# Fitting a minibinder to a methionine sulfoxide reductase

How can a small helical protein grip a surface where aromatic rings lie among charged side chains, many of them on loops? Covering a ring is generally favorable, but covering a charge strips away water that a new partner must replace. This is the problem posed by our target, peptide-methionine (R)-S-oxide reductase from Flavobacteriales.

Target sequence: MKFILFIFACICCSAYSQNPKTPNAPAQDLTCQKTDAEWKAQLDDNAYYVLREAGTERPFSGLYNNHYEQGTYKCAGCDAPLYASDNKYDSGSGWPAFDRAVEGAVSYRKDNKLGYTRIELICSSCDGHLGHLFNDGPQQTTGQRHCINSVALVFNAENE

Starting binder, with 73 residues and four helices: MNKKELKKEIKEIKKKIIKAYKKGYTEEEEDALIIELVKLRKKYGDDISIINSLLSGFAGPKSAKLIKKLIKQ

Structure prediction before any mutation:
Amino acid sequence: MKFILFIFACICCSAYSQNPKTPNAPAQDLTCQKTDAEWKAQLDDNAYYVLREAGTERPFSGLYNNHYEQGTYKCAGCDAPLYASDNKYDSGSGWPAFDRAVEGAVSYRKDNKLGYTRIELICSSCDGHLGHLFNDGPQQTTGQRHCINSVALVFNAENE
Amino acid sequence: MNKKELKKEIKEIKKKIIKAYKKGYTEEEEDALIIELVKLRKKYGDDISIINSLLSGFAGPKSAKLIKKLIKQ
């Protein structure tokens, strides 16, 4: 059987961090690691800018800003599941918003890039920049807003 | 404190941002929006999450330096 031996070689990005991450800890043991050249060959310019250079897409520009189909939002870099559609809500912020991530899927880090403290959201599998965490989310659930760049995500519909 | 006025001003600056996005930003328009967002941040407080989010959307390399400079003032 030709495929069985190569299945293990193709799962380098499939082993999610199964341990809970602390809010302030970066991803330490990446299950999906690539060189900058490999990422640049794989990702289009906008996704590379966001995932690898910690850029932010323009407000109101993203494919998933007004997207509410049932399914899963995966990392555009490593294909790890990050957010479920059930946790997506309309924040009116100009970016996709979720009230929580898939358990263990994202890591948190402080940044002061703009001269004030923000909490960066990072893919735990590949260390890709996703967006920022804010505390103006739905108070009836988590109070959290995971403010995520659309170009960091690829959507898989539930009926697939 | 002035939650009603804040909501109104946020709505107005979002309209400006959407309009500028549809026609394509000039550097001058982008800088003007950044200045206005920083003014709102100074007026209503440094912890208004939507203002901080909108600033992130303009934080390319040149504009991040401008934002950082204006926040310091």
């Amino acid at each position: 059987m030709k495929f069985i031996l190569f299945i293990f070689a193709c799962i380098c990005c499939s082993a999610y961090s199964q341990n809970p991450k602390t809010p302030n800890a970066p991803a330490q043991d990446l299950t999906c690691q690539k060189t900058d050249a490999e990422w640049k060959a794989q990702l289009d310019d906008n996704a590379y800018y966001v995932l690898r250079e910690a850029g932010t897409e323009r407000p109101f520009s993203g494919l998933y800003n007004n997207h509410y189909e049932q399914g899963t939002y995966k990392c555009a870099g490593c294909d790890a599941p990050l957010y479920a559609s059930d946790n997506k809500y309309d924040s009116g912020s100009g970016w996709p918003a979720f009230d929580r991530a898939v358990e263990g899927a994202v890591s948190y880090r402080k940044d002061n890039k703009l001269g004030y403290t923000r909490i960066e959201l990072i893919c735990s599998s590949c260390d890709g920049h996703l967006g920022h965490l804010f505390n103006d989310g739905p108070q009836q659930t988590t109070g959290q807003r995971h403010c995520i760049n659309s170009v960091a995500l690829v959507f898989n519909a539930e009926n697939e | 404190m002035n939650k009603k006025e804040l909501k109104k001003e946020i709505k107005e600056i979002k309209k400006k941002i959407i309009k500028a996005y549809k026609k394509g930003y000039t550097e001058e328009e982008e800088d003007a929006l950044i200045i206005e967002l920083v003014k709102l941040r100074k007026k209503y407080g440094d912890d208004i999450s939507i203002i901080n989010s909108l600033l992130s959307g303009f934080a390319g390399p040149k504009s991040a330096k401008l934002i950082k400079k204006l926040i310091k003032q």

All structures and effects described here come from computation rather than experiment. Each step makes substitutions in the baseline, the best binder so far.

## 1. S49W/I67L

How does S49W/I67L look for binding? Poor: predicted binding deteriorates sharply.

Binder S49, in helix 3, rests against target F134 and D136, as does the much larger tryptophan. In helix 4, leucine preserves the contact of binder I67 with target L114, although binder K68 loses touch with target G115. The bulky indole may be hard to accommodate, but the paired substitutions cannot be judged separately.

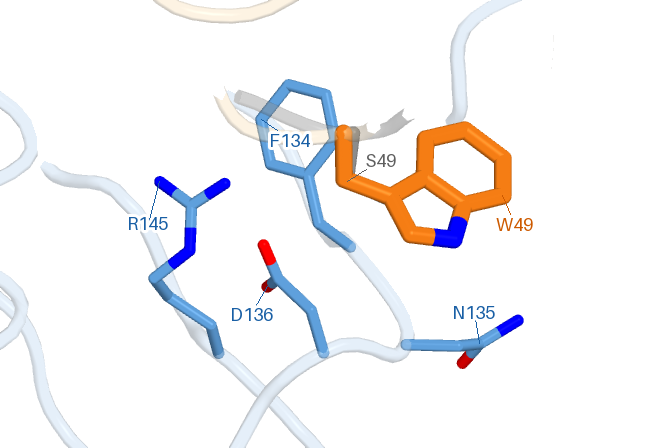
S49W beside target F134, N135, D136 and R145, with the old side chain gray, the new one orange and target residues blue. Dashes in these pictures mark polar contacts in a single prediction; the text follows the consensus of the predictions, so the two can differ.

## 2. S53V

Does S53V improve recognition of the target? No, recognition is predicted to worsen.

Binder S53, in helix 3, touches target F134 and hydrogen-bonds to target R145. Valine meets both, and target W95 too, but has no hydroxyl to make the bond. Binder K14, L54 and F58 also lose their packing against target F60, W95 and P59, respectively. A branched, nonpolar side chain seems both to deprive the arginine of a partner and to unsettle the wider fit.

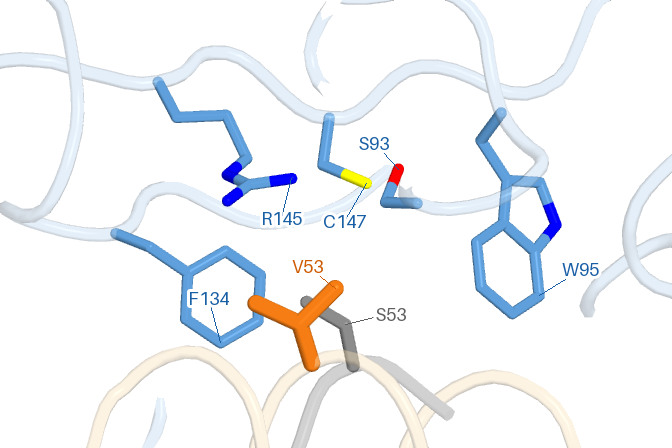
S53V among target S93, W95, F134, R145 and C147.

## 3. E30L

Were the binder to carry E30L, how would it fare? Likely on par with the baseline, so the substitution is not kept.

Binder E30, in helix 2, forms a salt bridge with target R58. Leucine lies against that arginine instead, while binder G57 gains a backbone hydrogen bond to it and binder F58 gains a contact. These additions plausibly offset the lost charge pairing.

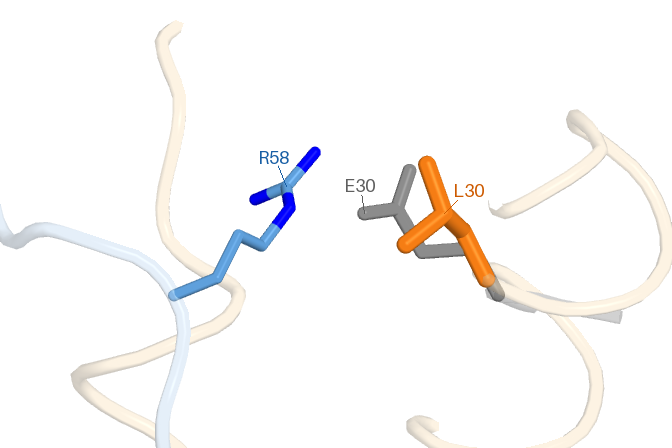
E30L next to target R58.

## 4. Y25F

Is Y25F likely to harm binding? Yes, it is predicted to be harmful.

Binder Y25, in the loop after helix 1, only grazes target R58 and P59. Phenylalanine, the same ring without the hydroxyl, settles more fully against the arginine. The contacts do not explain the decline.

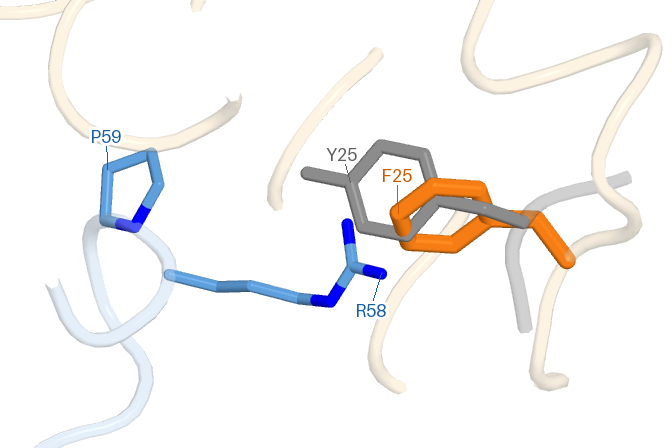
Y25F near target R58 and P59.

## 5. R41Q/S49A

Suppose R41Q/S49A were present: would this become a poorer binder? No, it is predicted to be a better one, and both substitutions enter the baseline.

In helix 2, glutamine keeps the contact of binder R41 with target Y116 while shedding a positive charge. Alanine keeps the contacts of binder S49 with target F134 and D136 while shedding a hydroxyl. Alanine favors helices and may suit the neighboring phenyl ring, but either substitution could be responsible. Binder K68 again parts from target G115, so that loss alone is unlikely to explain step 1.

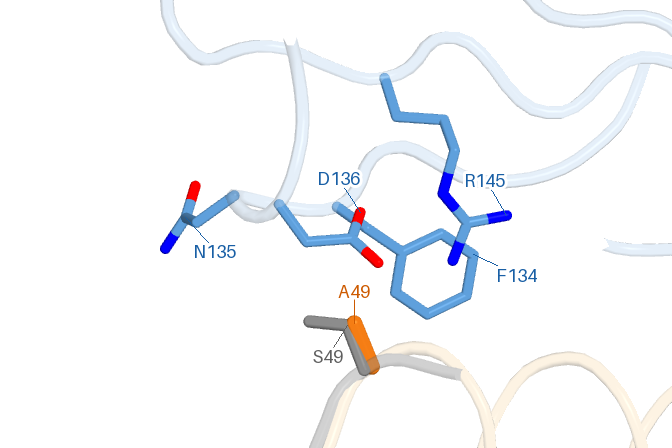
S49A beside target F134, N135, D136 and R145.

## 6. E12K/S53D

What is the outlook for E12K/S53D? Poor, with a large fall in predicted binding.

Binder position 12, in helix 1, has no lasting contact with the target before or after. Aspartate at binder position 53 turns the hydrogen bond to target R145 into a salt bridge and touches target W95, F134 and C147. Dehydrating a carboxylate among these nonpolar groups may cost more than the bridge repays, though the E12K charge reversal could also contribute.

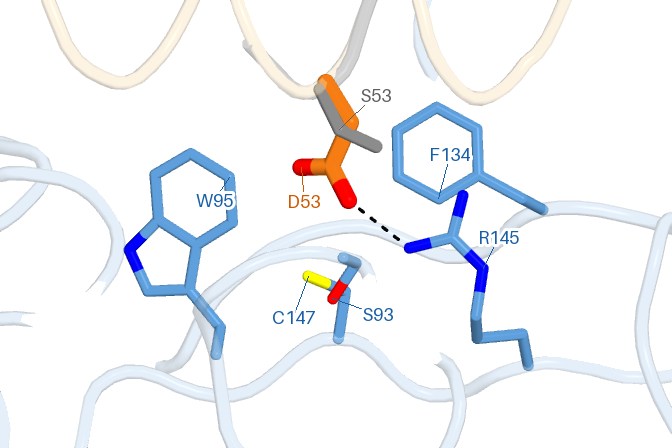
S53D among target S93, W95, F134, R145 and C147.

## 7. Y25I

Does Y25I confer better recognition? No, modelled recognition worsens.

In the current baseline, binder Y25 leans on target R58, whereas isoleucine finds no stable partner. Binder Y21 shifts from target S61 toward target R58 and P59, and binder I17 loses its contact with that proline. Together with step 4, this suggests that tyrosine supports the local arrangement in a way these purely nonpolar replacements do not.

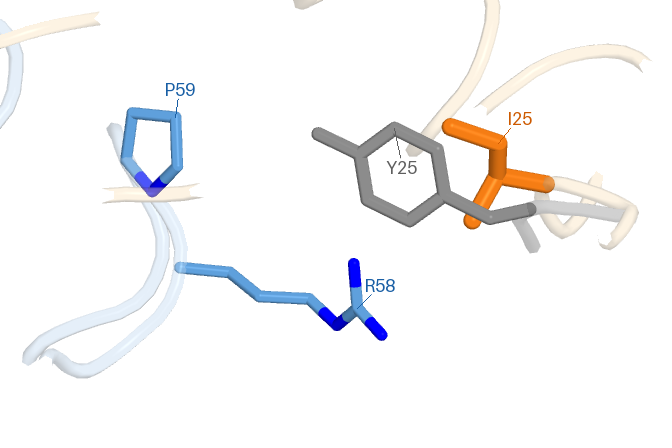
Y25I near target R58 and P59.

## 8. I50T

With I50T, how would the binder compare with the baseline? It is expected to fare worse.

Binder I50, in helix 3, sits against target S93. The smaller, more polar threonine gives up that contact and only brushes target D136 and R145. The probable cost is lost packing, with no hydrogen bond to the target in return.

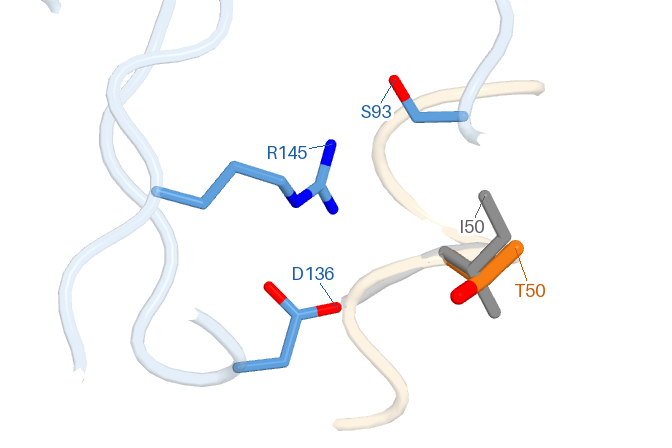
I50T with target S93, D136 and R145.

## 9. E30Q/I67F

Is E30Q/I67F likely to damage binding? Yes, the predicted damage is severe.

The binder adopts a different pose. Its Q30 loses the salt bridge to target R58, and its position 67, previously just skimming target L114, now sets a phenyl ring against target P59, F60, S93 and W95. These new contacts belong to a rearranged interface, so they do not simply add to the old ones. Neither substitution can be singled out as the cause.

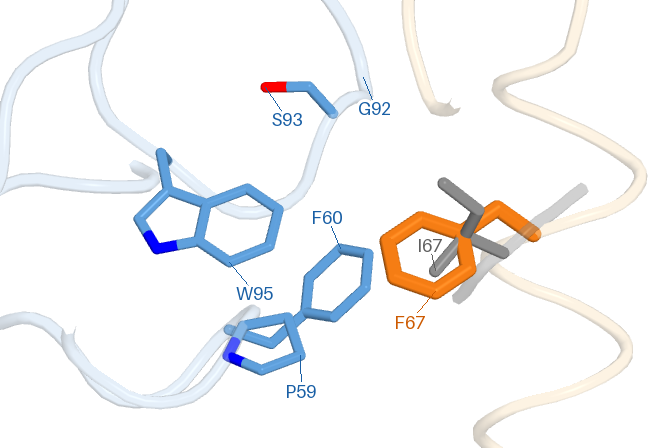
I67F near target P59, F60, G92, S93 and W95, with the old binder laid onto the new pose.

## 10. I17E/Q41E

Suppose the binder had I17E/Q41E: would it bind less well? Yes, far less well in the prediction.

Binder I17, in helix 1, covers target P59 and F60, a nonpolar patch ill suited to a carboxylate. The pose changes: binder E17 hydrogen-bonds to target Y116, while binder E41 leaves that tyrosine for a salt bridge with target R58. Both new charges find partners, but apparently these cannot make up for the original fit.

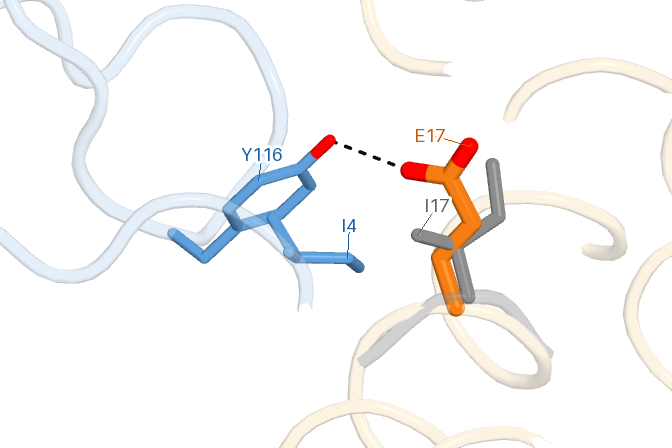
I17E near target I4 and Y116, with the old binder laid onto the new pose.

## 11. I18A/N52T

How does I18A/N52T look for binding? Poor: computed binding is much weaker.

Alanine at binder position 18, in helix 1, still touches target F60 but offers less nonpolar surface. In helix 3, binder T52 stays against target Y116 but lacks the backbone hydrogen bond that N52 makes to it. Threonine branches close to the backbone and may disturb its placement, although either change could account for the loss.

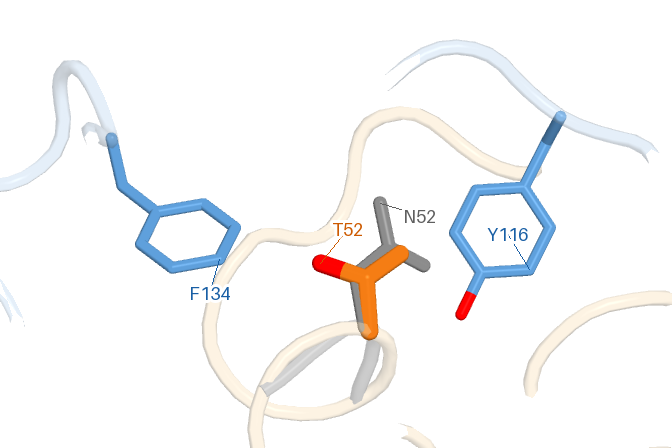
N52T beside target Y116 and F134.

## 12. E30K/A49P

Does E30K/A49P improve recognition? No, predicted recognition declines.

Binder K30 loses the salt bridge and carries the same charge as target R58. Binder P49 retains contact with target F134 and D136, but proline restricts the backbone and may strain helix 3. Both are plausible costs, and new contacts from binder Y21 to target R58 and binder D46 to target Y116 evidently do not compensate.

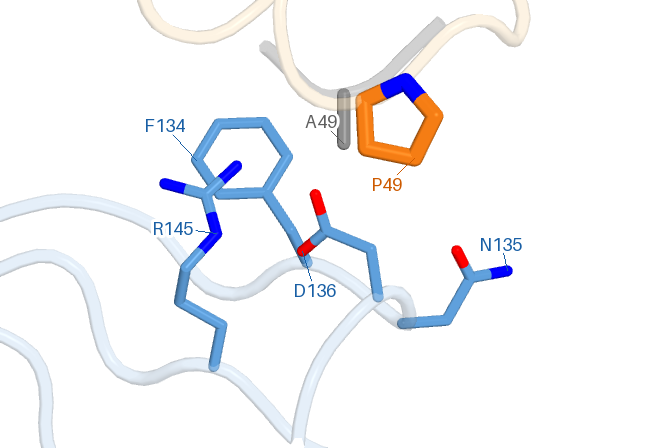
A49P beside target F134, N135, D136 and R145.

## 13. S53H

Were the binder to carry S53H, how would it fare? It is predicted to do far worse than the baseline.

The variant cannot be placed reliably on the target, so its contacts are unknown. An imidazole is probably too large for the space serine occupies by target F134 and R145. The valine and aspartate results are also consistent with a preference for a small, neutral hydrogen-bonding group.

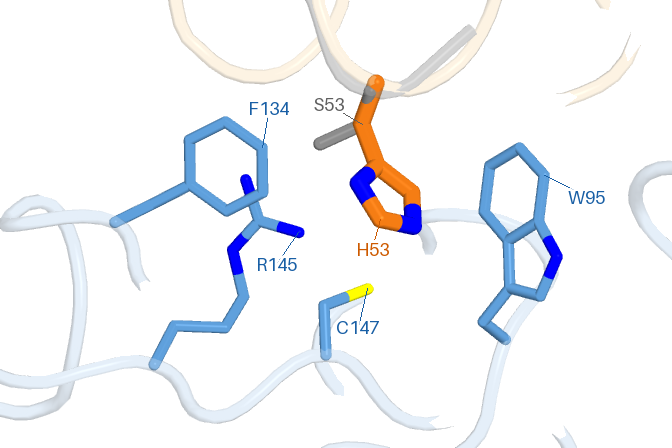
S53H with target W95, F134, R145 and C147.

## 14. Y21G

Is Y21G likely to harm binding? No, it is predicted to help, and it joins the baseline.

Binder Y21, in helix 1, lies against target F60 and S61, while glycine makes no persistent contact. The contacts do not explain the gain, and glycine usually destabilizes helices. Perhaps removing the ring lets neighboring residues settle more comfortably.

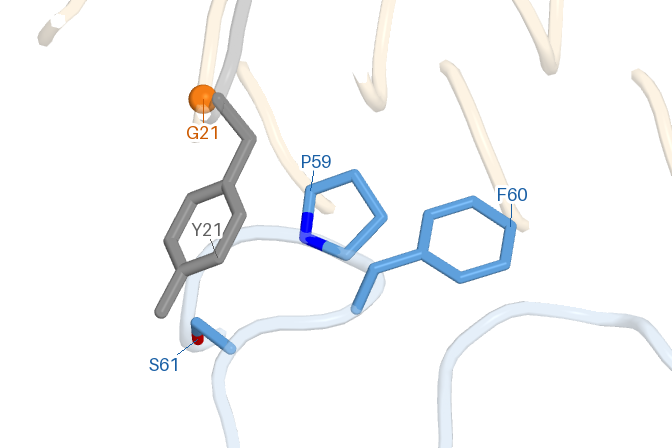
Y21G near target P59, F60 and S61.

## 15. E30Q/S56K

Suppose E30Q/S56K were present: would this be a poorer binder? Yes, it is predicted to be much poorer.

In the baseline, binder S56 in helix 3 touches target T56 and hydrogen-bonds to target R118, while binder E30 pairs with target R58. The variant has no trustworthy pose. A long, positive lysine near target R118 could cause crowding and repulsion, but E30Q also removes a charge pair and may share the blame.

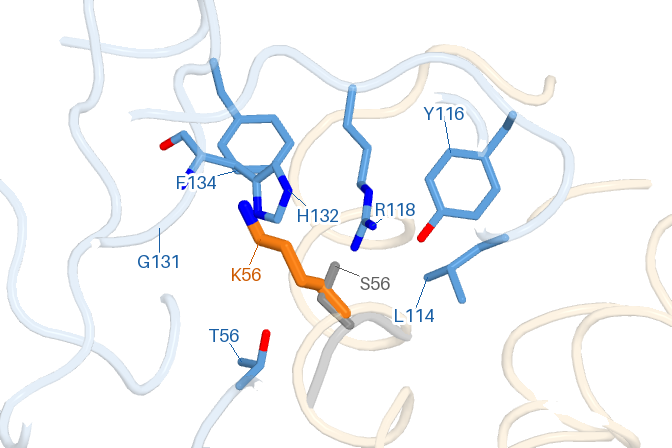
S56K near target T56, Y116, R118 and H132, with the variant laid onto the earlier design's pose.

## 16. Q41E/F58Y

What are the prospects for Q41E/F58Y? Poor: predicted binding drops steeply.

Binder E41 keeps only a glancing contact with target Y116, and binder N52 loses its backbone hydrogen bond to that residue. In helix 3, tyrosine preserves the contacts of binder F58 with target R58 and P59, and binder S56 gains a backbone hydrogen bond to target T56. A looser hold on target Y116 is a plausible cause, echoing step 11, though the added hydroxyl cannot be ruled out.

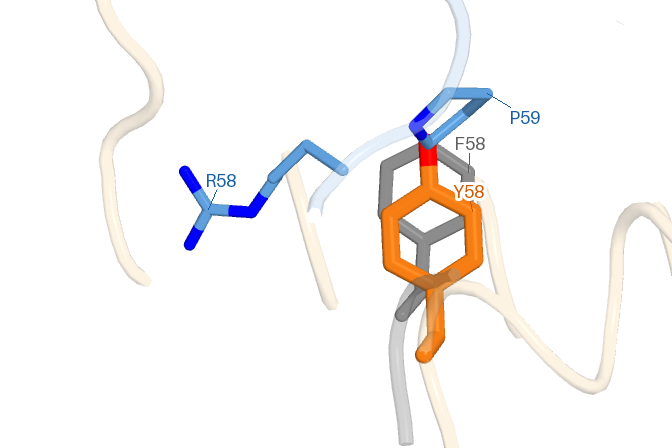
F58Y beside target R58 and P59.

## What the target asks of a binder

The best design carries Y21G/R41Q/S49A and is predicted to bind far better than the start, with a confidently modelled interface.

Final sequence: MNKKELKKEIKEIKKKIIKAGKKGYTEEEEDALIIELVKLQKKYGDDIAIINSLLSGFAGPKSAKLIKKLIKQ

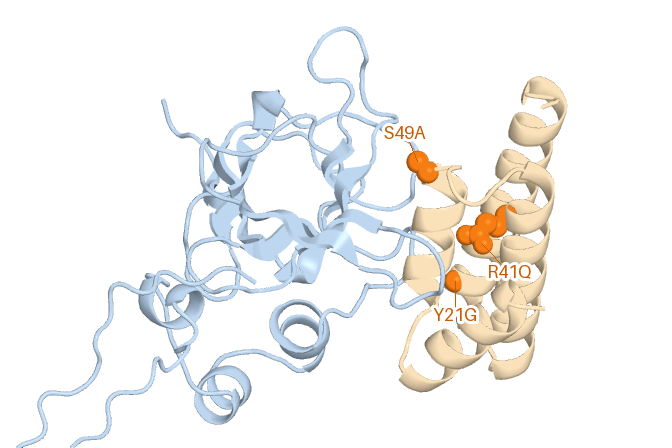
The final complex, with the target pale blue, the binder pale orange and side chains that differ from the start as orange spheres.

The predictions favor an interface centered on binder helix 3. Serine suits position 53, where it hydrogen-bonds to target R145 beside target W95 and F134, and isoleucine suits position 50, against target S93. Paired substitutions give less direct support for a small side chain at binder position 49, binder N52 against target Y116, binder S56 bonded to target R118, and binder F58 over target R58 and P59.

Around this center, the favored binder sets nonpolar I17 and I18 on the target's P59 and F60 patch, neutral Q41 on target Y116, and Y25 on target R58. Glutamate and leucine serve about equally at binder position 30, and glycine outperforms tyrosine at 21.

The predictions argue against larger side chains at binder position 53 and, more tentatively, against bulk at 49 or 67, negative charge at 17 or 41, and lysine at 30 or 56. They favor preserving the hydrogen bonds to target Y116, R118 and R145 over simply adding contacts.